# A minibinder against a glutaredoxin domain, side chain by side chain

The target was a glutaredoxin domain-containing protein from the Terrabacteria group: MSMFSTLSPYGRLSAPPVVPVVVYGRRWCGLTQMVRRYLDRNGIPYEYVDLDAHPEARSRLAWMTGGRVYNPVVYVGGEVLVQPTIGELQWALSRSGQR

The starting design was a minibinder of 81 residues: QSPAAREAARRLFDDYFRNSPGDVEAIENLLQSLAELGYEEKVEEYYERMFDRAEAAGFTHEAFRRADDEMIRELSDAILN

Predicted structure:
Amino acid sequence: MSMFSTLSPYGRLSAPPVVPVVVYGRRWCGLTQMVRRYLDRNGIPYEYVDLDAHPEARSRLAWMTGGRVYNPVVYVGGEVLVQPTIGELQWALSRSGQR
Amino acid sequence: QSPAAREAARRLFDDYFRNSPGDVEAIENLLQSLAELGYEEKVEEYYERMFDRAEAAGFTHEAFRRADDEMIRELSDAILN
């Protein structure tokens, strides 16, 4: 969004909207928890979806990836990251305005 | 936990150590099964210790695998003994 395409009614500079971050993964997956700890430590809000507790989400992810469920899968705005490194996560967050 | 839950846990650990020691997916399945048997708080406690050790050791793949192996043995002792 251009900084001049929309102004608040009060004419103040506003922080960009925070894009949604969603982490899908098994509770007992180290890579999933590594992502969650990174987000927690950097104060980045996110939703966590435990794939063992949510079979519907597991099925949706399997369908999206050709039948295999990878964990974690991390949504940053509209971008889907499959088993990201911390560096890949940082880059996606930077592009989305989260960091 | 009930004697039946403890016996079921013993069988899960025996199967893991016999067939799949160190396999990442096997560890995930084992911990999930233990949590479902009613050991969720114990599993959480030891999983957090494992993660802290891996992080303190540099959080490399190698450090993570070593801490993971140690955690499973410690968890087995804590639940069964």

The site combined a target loop, running through Arg26, Arg27, Trp28 and Cys29, with the following helix, which presented Gly30, Leu31, Gln33, Met34, Arg37 and Arg41. The target's Gln83 to Ile86 lay alongside. The binder met this mix of positive charge and nonpolar surface with helices 2, 3 and 4.

All the structures and binding effects here came from computational prediction, and none from experiments at the bench. Each variant was built on the best design so far, which I will call the reference, and compared with it. Replacements were carried forward only when a variant became the new reference.

## The contact face of helices 2, 3 and 4

The first variant, E28F in helix 2, was predicted to destabilize the complex severely. The binder's Glu28 had formed a salt bridge with target Arg26 and rested against Cys29. Phenylalanine cannot pair charges with an arginine, which offered a plausible explanation, although the variant could not be placed reliably enough to read its contacts.

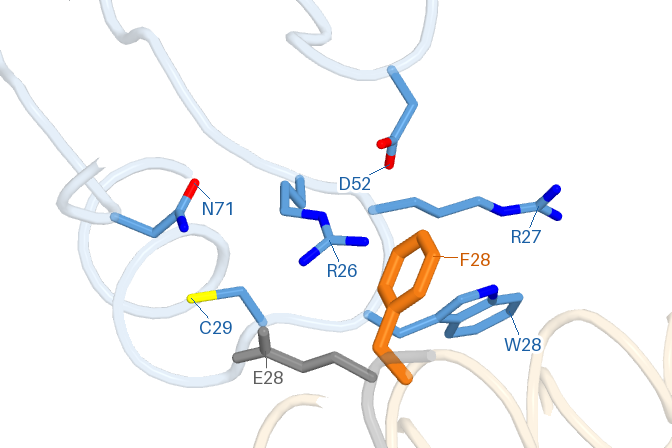
E28F near target Arg26, Trp28 and Cys29, with the old side chain in gray, the new one in orange and target residues in blue. Throughout, dashed lines are the polar contacts of just the one model drawn; the description keeps to bonds found in a majority of the models.

F51D/F64D, in helices 3 and 4, was expected to reduce affinity sharply. The binder's Phe51 had covered target Gln33, Met34 and Arg37, while its Phe64 lay against target Gly30. No dependable binding geometry emerged with the aspartates. Burying short, charged side chains on this surface was probably costly, but the damage could not be divided between them.

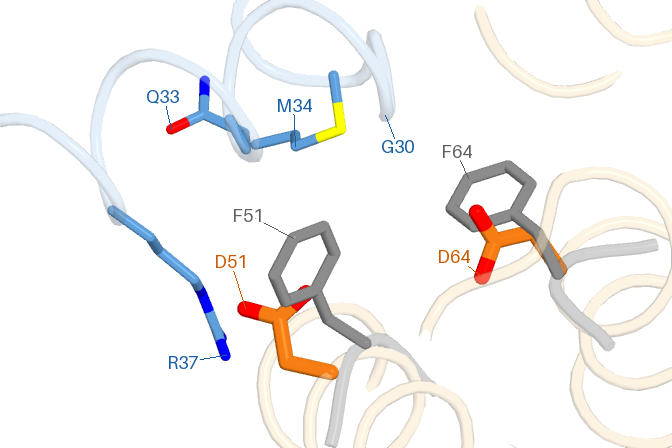
F51D/F64D, laid onto the earlier design's pose, with target Gly30, Gln33, Met34 and Arg37.

With E40D, in helix 3, predicted affinity was essentially unchanged, and the starting design remained the reference. Both acids only grazed target Trp28. Elsewhere, the binder's Glu44 and Glu48 gained salt bridges to target arginines while its Asp52 lost its own, with no evident net benefit.

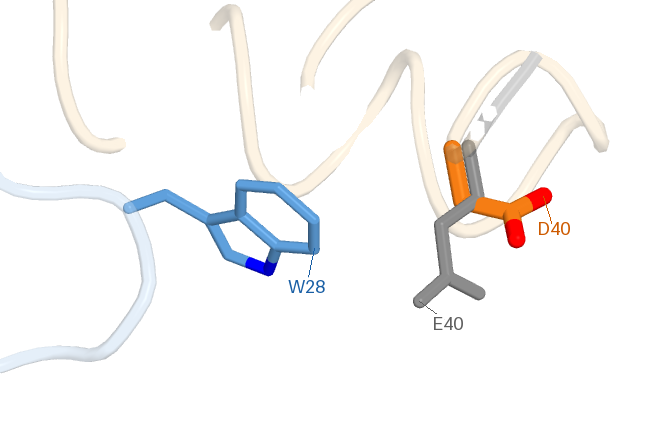
E40D beside target Trp28, with the old binder laid onto the new pose.

## The target helix from Gly30 to Arg41

Y47L/F51L, both in helix 3, was predicted to stabilize the complex and became the reference. The binder's Leu47 stayed against target Trp28, giving up the tyrosine's contact with Gln33 and its hydrogen bond to the Gly30 backbone. Binder Leu51 still covered target Gln33, Met34 and Arg37, and added a backbone hydrogen bond with Arg37. Smaller nonpolar side chains may have let the helices settle together, though neither replacement could take the credit alone.

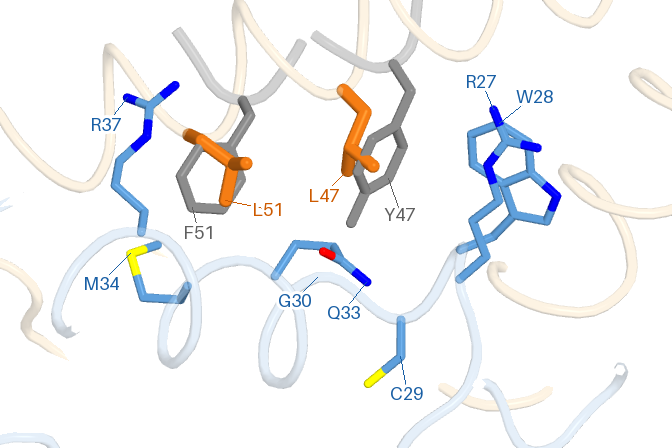
Y47L/F51L facing target Trp28, Gly30, Gln33, Met34 and Arg37.

L51A shortened one of those leucines and was expected to reduce affinity. Alanine still touched target Arg37 but no longer reached Gln33 or Met34, and the binder's Glu55 stopped packing against target Arg41. Because this replacement came alone, it suggested that position 51 needed enough bulk to span the face of the target helix.

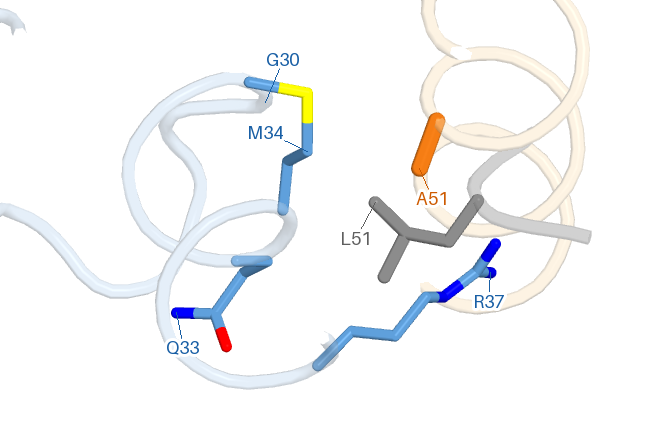
L51A opposite target Gly30, Gln33, Met34 and Arg37.

In helix 4, F64L was expected to enhance affinity, and it was carried forward. In the reference, binder Phe64 had touched target Gly30, Leu31 and Met34; leucine let go of Met34 and kept the others. Meanwhile, binder Phe59 reached target Arg37, and binder His61 reached target Leu31. Removing the ring may have allowed these neighbors to move closer.

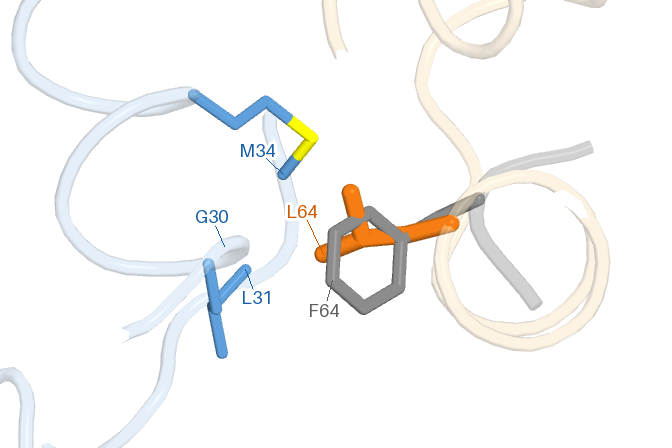
F64L with target Gly30, Leu31 and Met34.

For H61F/L64H, also in helix 4, the prediction was a destabilized complex. The binder's His61 had lain against target Leu31 and Thr85 and hydrogen-bonded to the Pro84 backbone, whereas phenylalanine found no lasting contact. Binder His64 kept target Gly30 but traded Leu31 for Met34. Either the loss of those His61 contacts or a polar ring on a nonpolar patch could have been responsible.

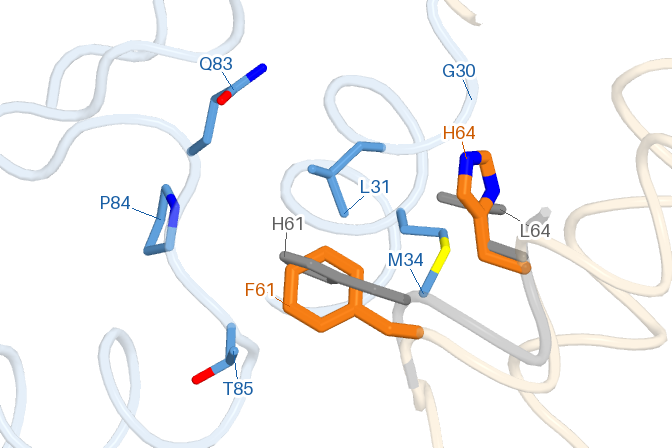
H61F/L64H near target Gly30, Leu31, Met34, Pro84 and Thr85.

E25K/E55L, in helices 2 and 3, was predicted to destabilize the complex greatly. Binder position 25 only brushed target Arg26, whichever charge it carried. The binder's Glu55, however, had formed salt bridges with target Arg37 and Arg41, and leucine merely leaned on Arg41. Lost charge pairing seemed the likelier cause, though a new lysine near so many arginines may have contributed.

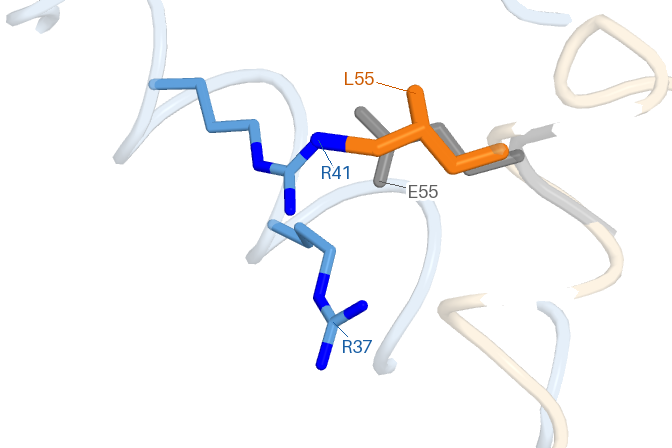
E55L beside target Arg37 and Arg41.

The variant E40G/L64F was expected to reduce affinity. In this reference, binder Glu40 lay against target Arg27 and Trp28 and paired its charge with the arginine; glycine hardly reached Trp28. Binder Phe64 covered target Gly30 and Leu31, as leucine had. The earlier comparison at position 64 pointed toward the restored ring, although glycine could also have loosened helix 3.

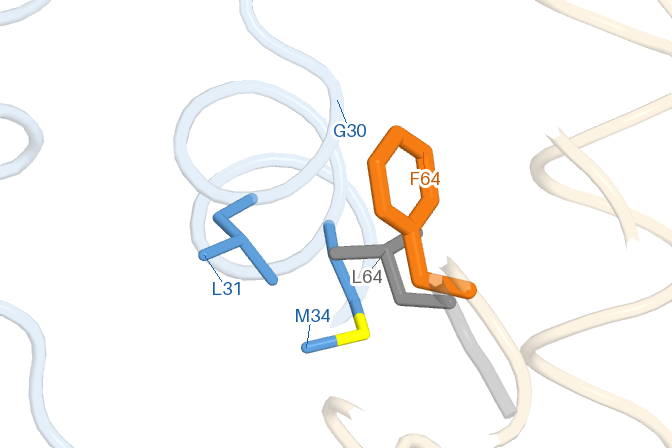
L64F against target Gly30, Leu31 and Met34.

E40A/F59M made little difference to predicted affinity and was not retained. In the binder loop before helix 4, Met59 touched target Met34, Arg37 and Ile86, just as phenylalanine had. Binder Ala40 gave up the salt bridge to target Arg27, which suggested that this pairing was dispensable.

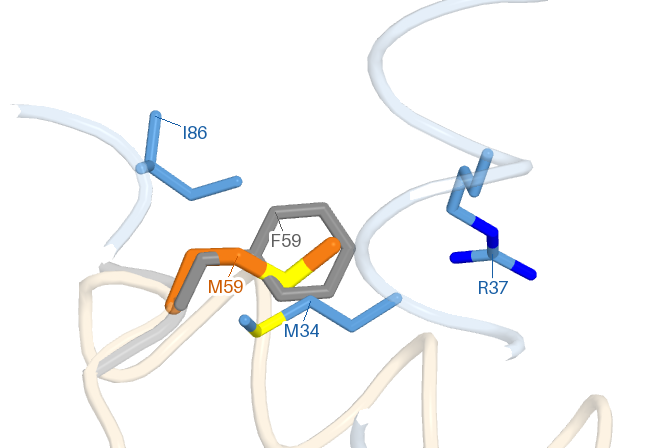
F59M among target Met34, Arg37 and Ile86.

## The Trp28 loop and its surroundings

E28D/D52Q, in helices 2 and 3, was expected to reduce affinity steeply. The binder's Asp28 preserved the contacts with target Arg26 and Cys29, salt bridge included, and added a hydrogen bond to Asn71. Binder Gln52 lost the aspartate's salt bridge to target Arg37 and found no steady partner, while binder Phe59 also slipped off that arginine. The missing charge was the more visible suspect, but a cost from shortening position 28 could not be excluded.

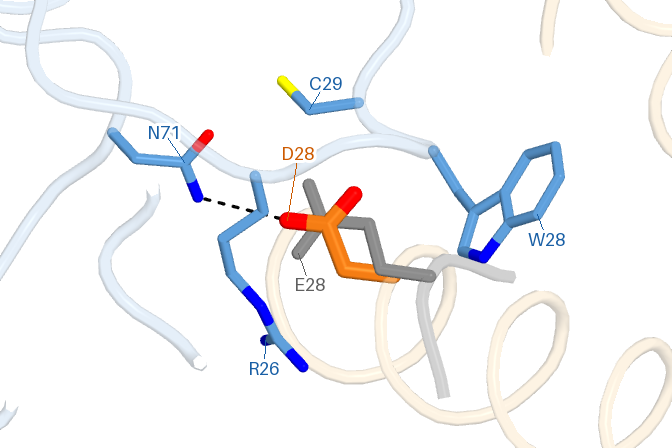
E28D with target Arg26, Trp28, Cys29 and Asn71.

L31F/L64V left the predicted stability of the complex about where it was, so the reference stood. At binder position 31, in helix 2, phenylalanine rested on target Trp28 as leucine had. Binder Val64 kept target Gly30 and Leu31 and also touched Met34. Both nonpolar replacements apparently did much the same job as the residues they displaced.

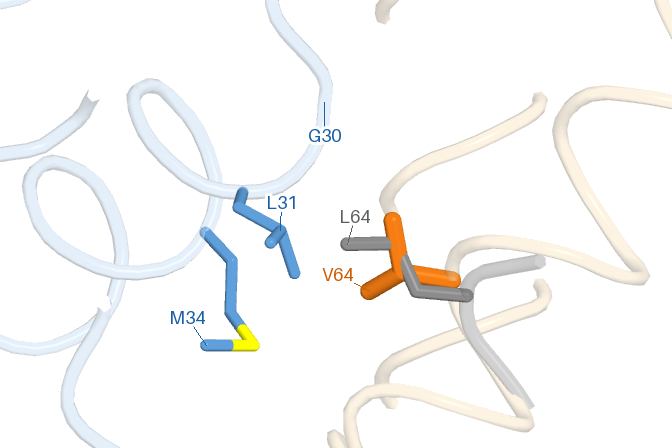
L64V facing target Gly30, Leu31 and Met34.

L47H/F59A was predicted to stabilize the complex, and this variant became the reference. The binder's His47 kept the packing against target Trp28 and added a hydrogen bond to its backbone, something a leucine side chain cannot do. Binder Ala59 touched only target Met34, giving up Arg37 and Ile86. Around them, binder Leu51 reached target Gly30, binder Glu55 reached target Met34, and binder His61 moved its hydrogen bond from the backbone of target Pro84 to that of Gln83. The gain may have come from the new bond, from a closer fit around the trimmed loop, or from both.

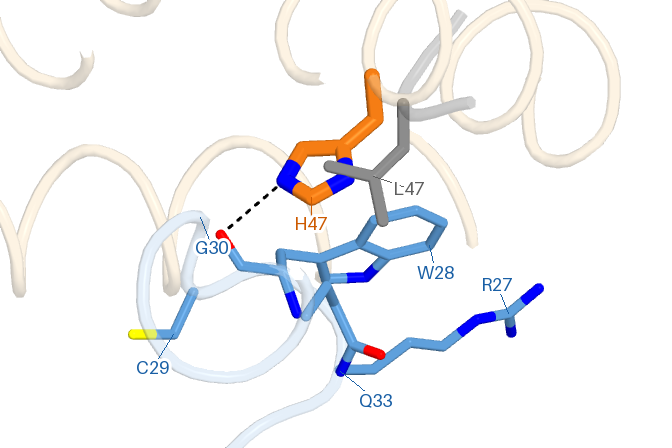
L47H alongside target Arg27, Trp28, Cys29, Gly30 and Gln33.

A charge reversal in helix 3, E44K, had no appreciable effect on expected affinity and was not carried forward. The binder's Glu44 had formed a salt bridge with target Arg27, and lysine put a positive charge close to that same arginine. Both side chains lay against target Trp28. The charges alone did not explain this tolerance; perhaps the packing mattered more here.

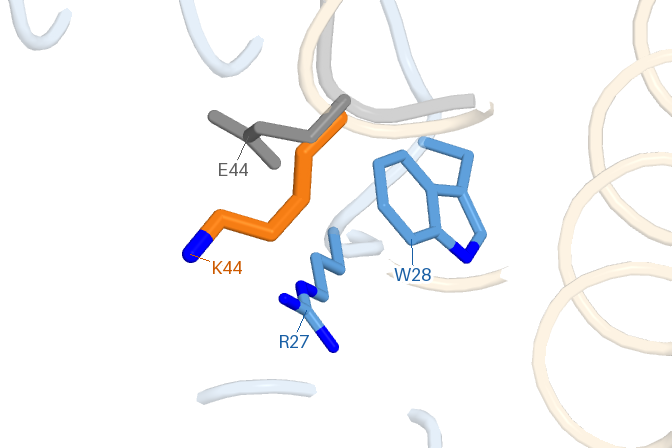
E44K next to target Arg27 and Trp28.

L31I/V43A, in helices 2 and 3, was predicted to destabilize the complex. Both binder positions still touched target Trp28, and binder Glu40 lost its salt bridge to target Arg27, which had seemed dispensable earlier. The contacts therefore explained little. A differently branched isoleucine and a smaller alanine may simply have held the indole ring less snugly.

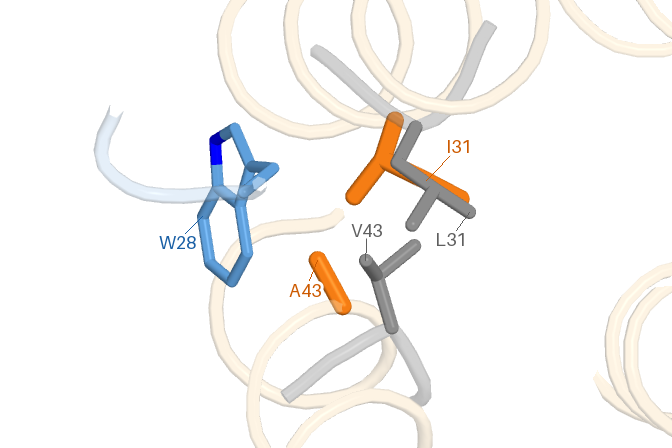
L31I/V43A around target Trp28.

With E25D/E44D, the complex was predicted to be about as stable as before, and the reference was kept. In the reference, binder Glu25 paired with target Arg58, and aspartate paired with Arg68 instead. Binder Asp44 preserved both the salt bridge to target Arg27 and the contact with Trp28. Side-chain length appeared to matter little for these acids.

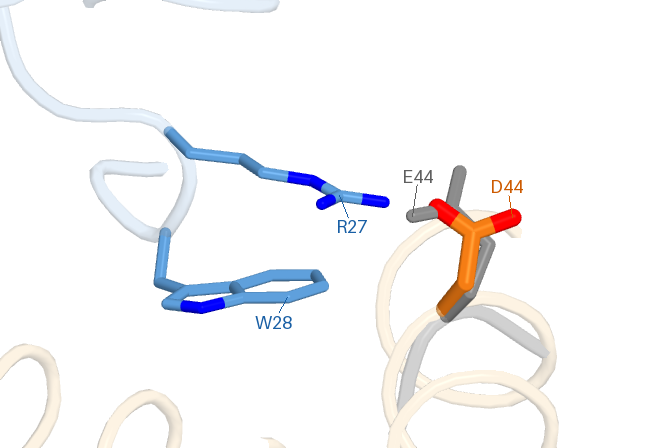
E44D beside target Arg27 and Trp28.

## Helix 3 between target Trp28 and Arg37

V43Y/E48W was expected to reduce affinity by a wide margin. The binder's Tyr43 still met target Trp28, but its Trp48 only skimmed target Arg37, where glutamate had made a salt bridge. Crowding around the target's indole and the loss of charge pairing were both plausible causes, and this variant did not separate them.

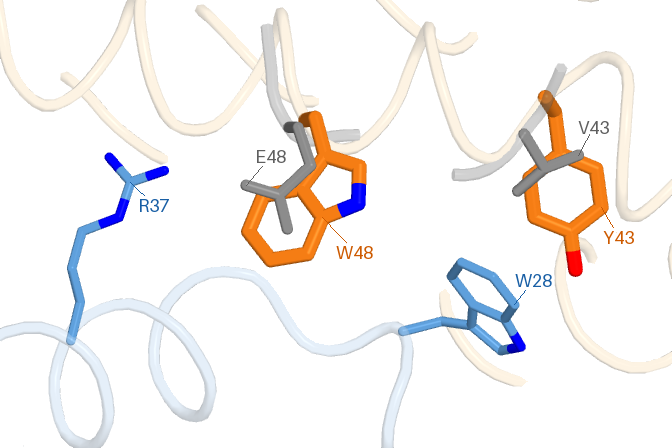
V43Y/E48W with target Trp28 and Arg37.

H47R/D52Q was predicted to destabilize the complex. The binder's Arg47 kept the hydrogen bond to the backbone of target Trp28, but shifted its packing to Gln33 and hydrogen-bonded there too. Binder Gln52 again lost the salt bridge to target Arg37. Both variants containing D52Q had now fared worse, which implicated that charge, although the replacement was never tried alone.

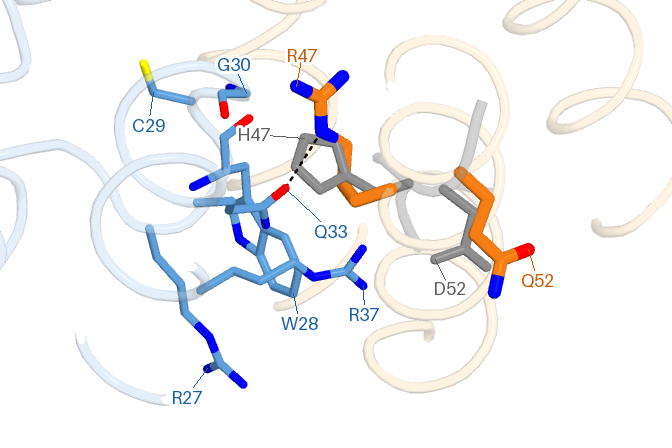
H47R/D52Q near target Trp28, Gly30, Gln33 and Arg37.

## The interface as a whole

The best design overall was the L47H/F59A variant, which differed from the start by Y47H/F51L/F59A/F64L. It was predicted to form a far more stable complex than the starting design, and its interface was modelled with confidence.

Its sequence was: QSPAAREAARRLFDDYFRNSPGDVEAIENLLQSLAELGYEEKVEEYHERMLDRAEAAGATHEALRRADDEMIRELSDAILN

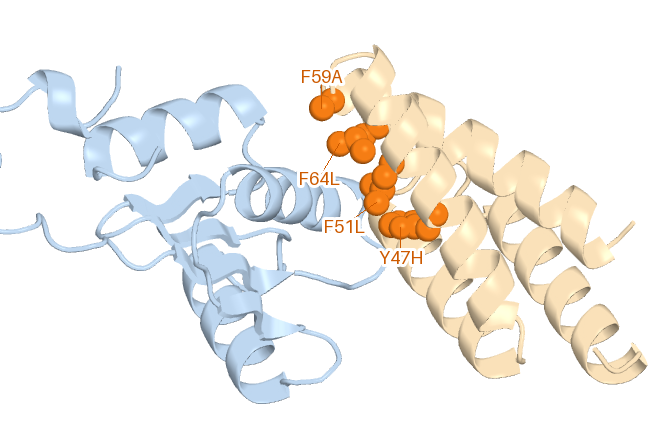
The whole final complex, with the target in pale blue, the binder in pale orange and the side chains that differ from the start as orange spheres.

So what did this target want from a binder? Around target Trp28, the predictions favored a close-fitting cradle, with nonpolar Leu31 and Val43 from the binder, and its Gln32 and His47 supplying both packing and hydrogen bonds. Gln32 was never varied, and variants that shrank or enlarged position 43 fared worse, each alongside another replacement.

Along the target helix, they favored aliphatic side chains of moderate size: leucine over alanine at binder position 51, and leucine, or perhaps valine, over phenylalanine at 64. Alanine sufficed at 59 in the company of His47, while the binder's His61 offered a hydrogen bond to the target backbone near Gln83.

Facing the arginines, the predictions favored acids: binder Glu28 for target Arg26, and binder Glu48, Asp52 and Glu55 for the target's Arg37 and Arg41 patch, though the evidence for that cluster came from paired replacements. Binder positions 40 and 44 were more forgiving. The things to avoid, by these predictions, were removing the acids that faced target Arg26 and Arg37, putting charged or polar groups at binder positions 51 and 64, and assuming that a larger side chain would make a better contact.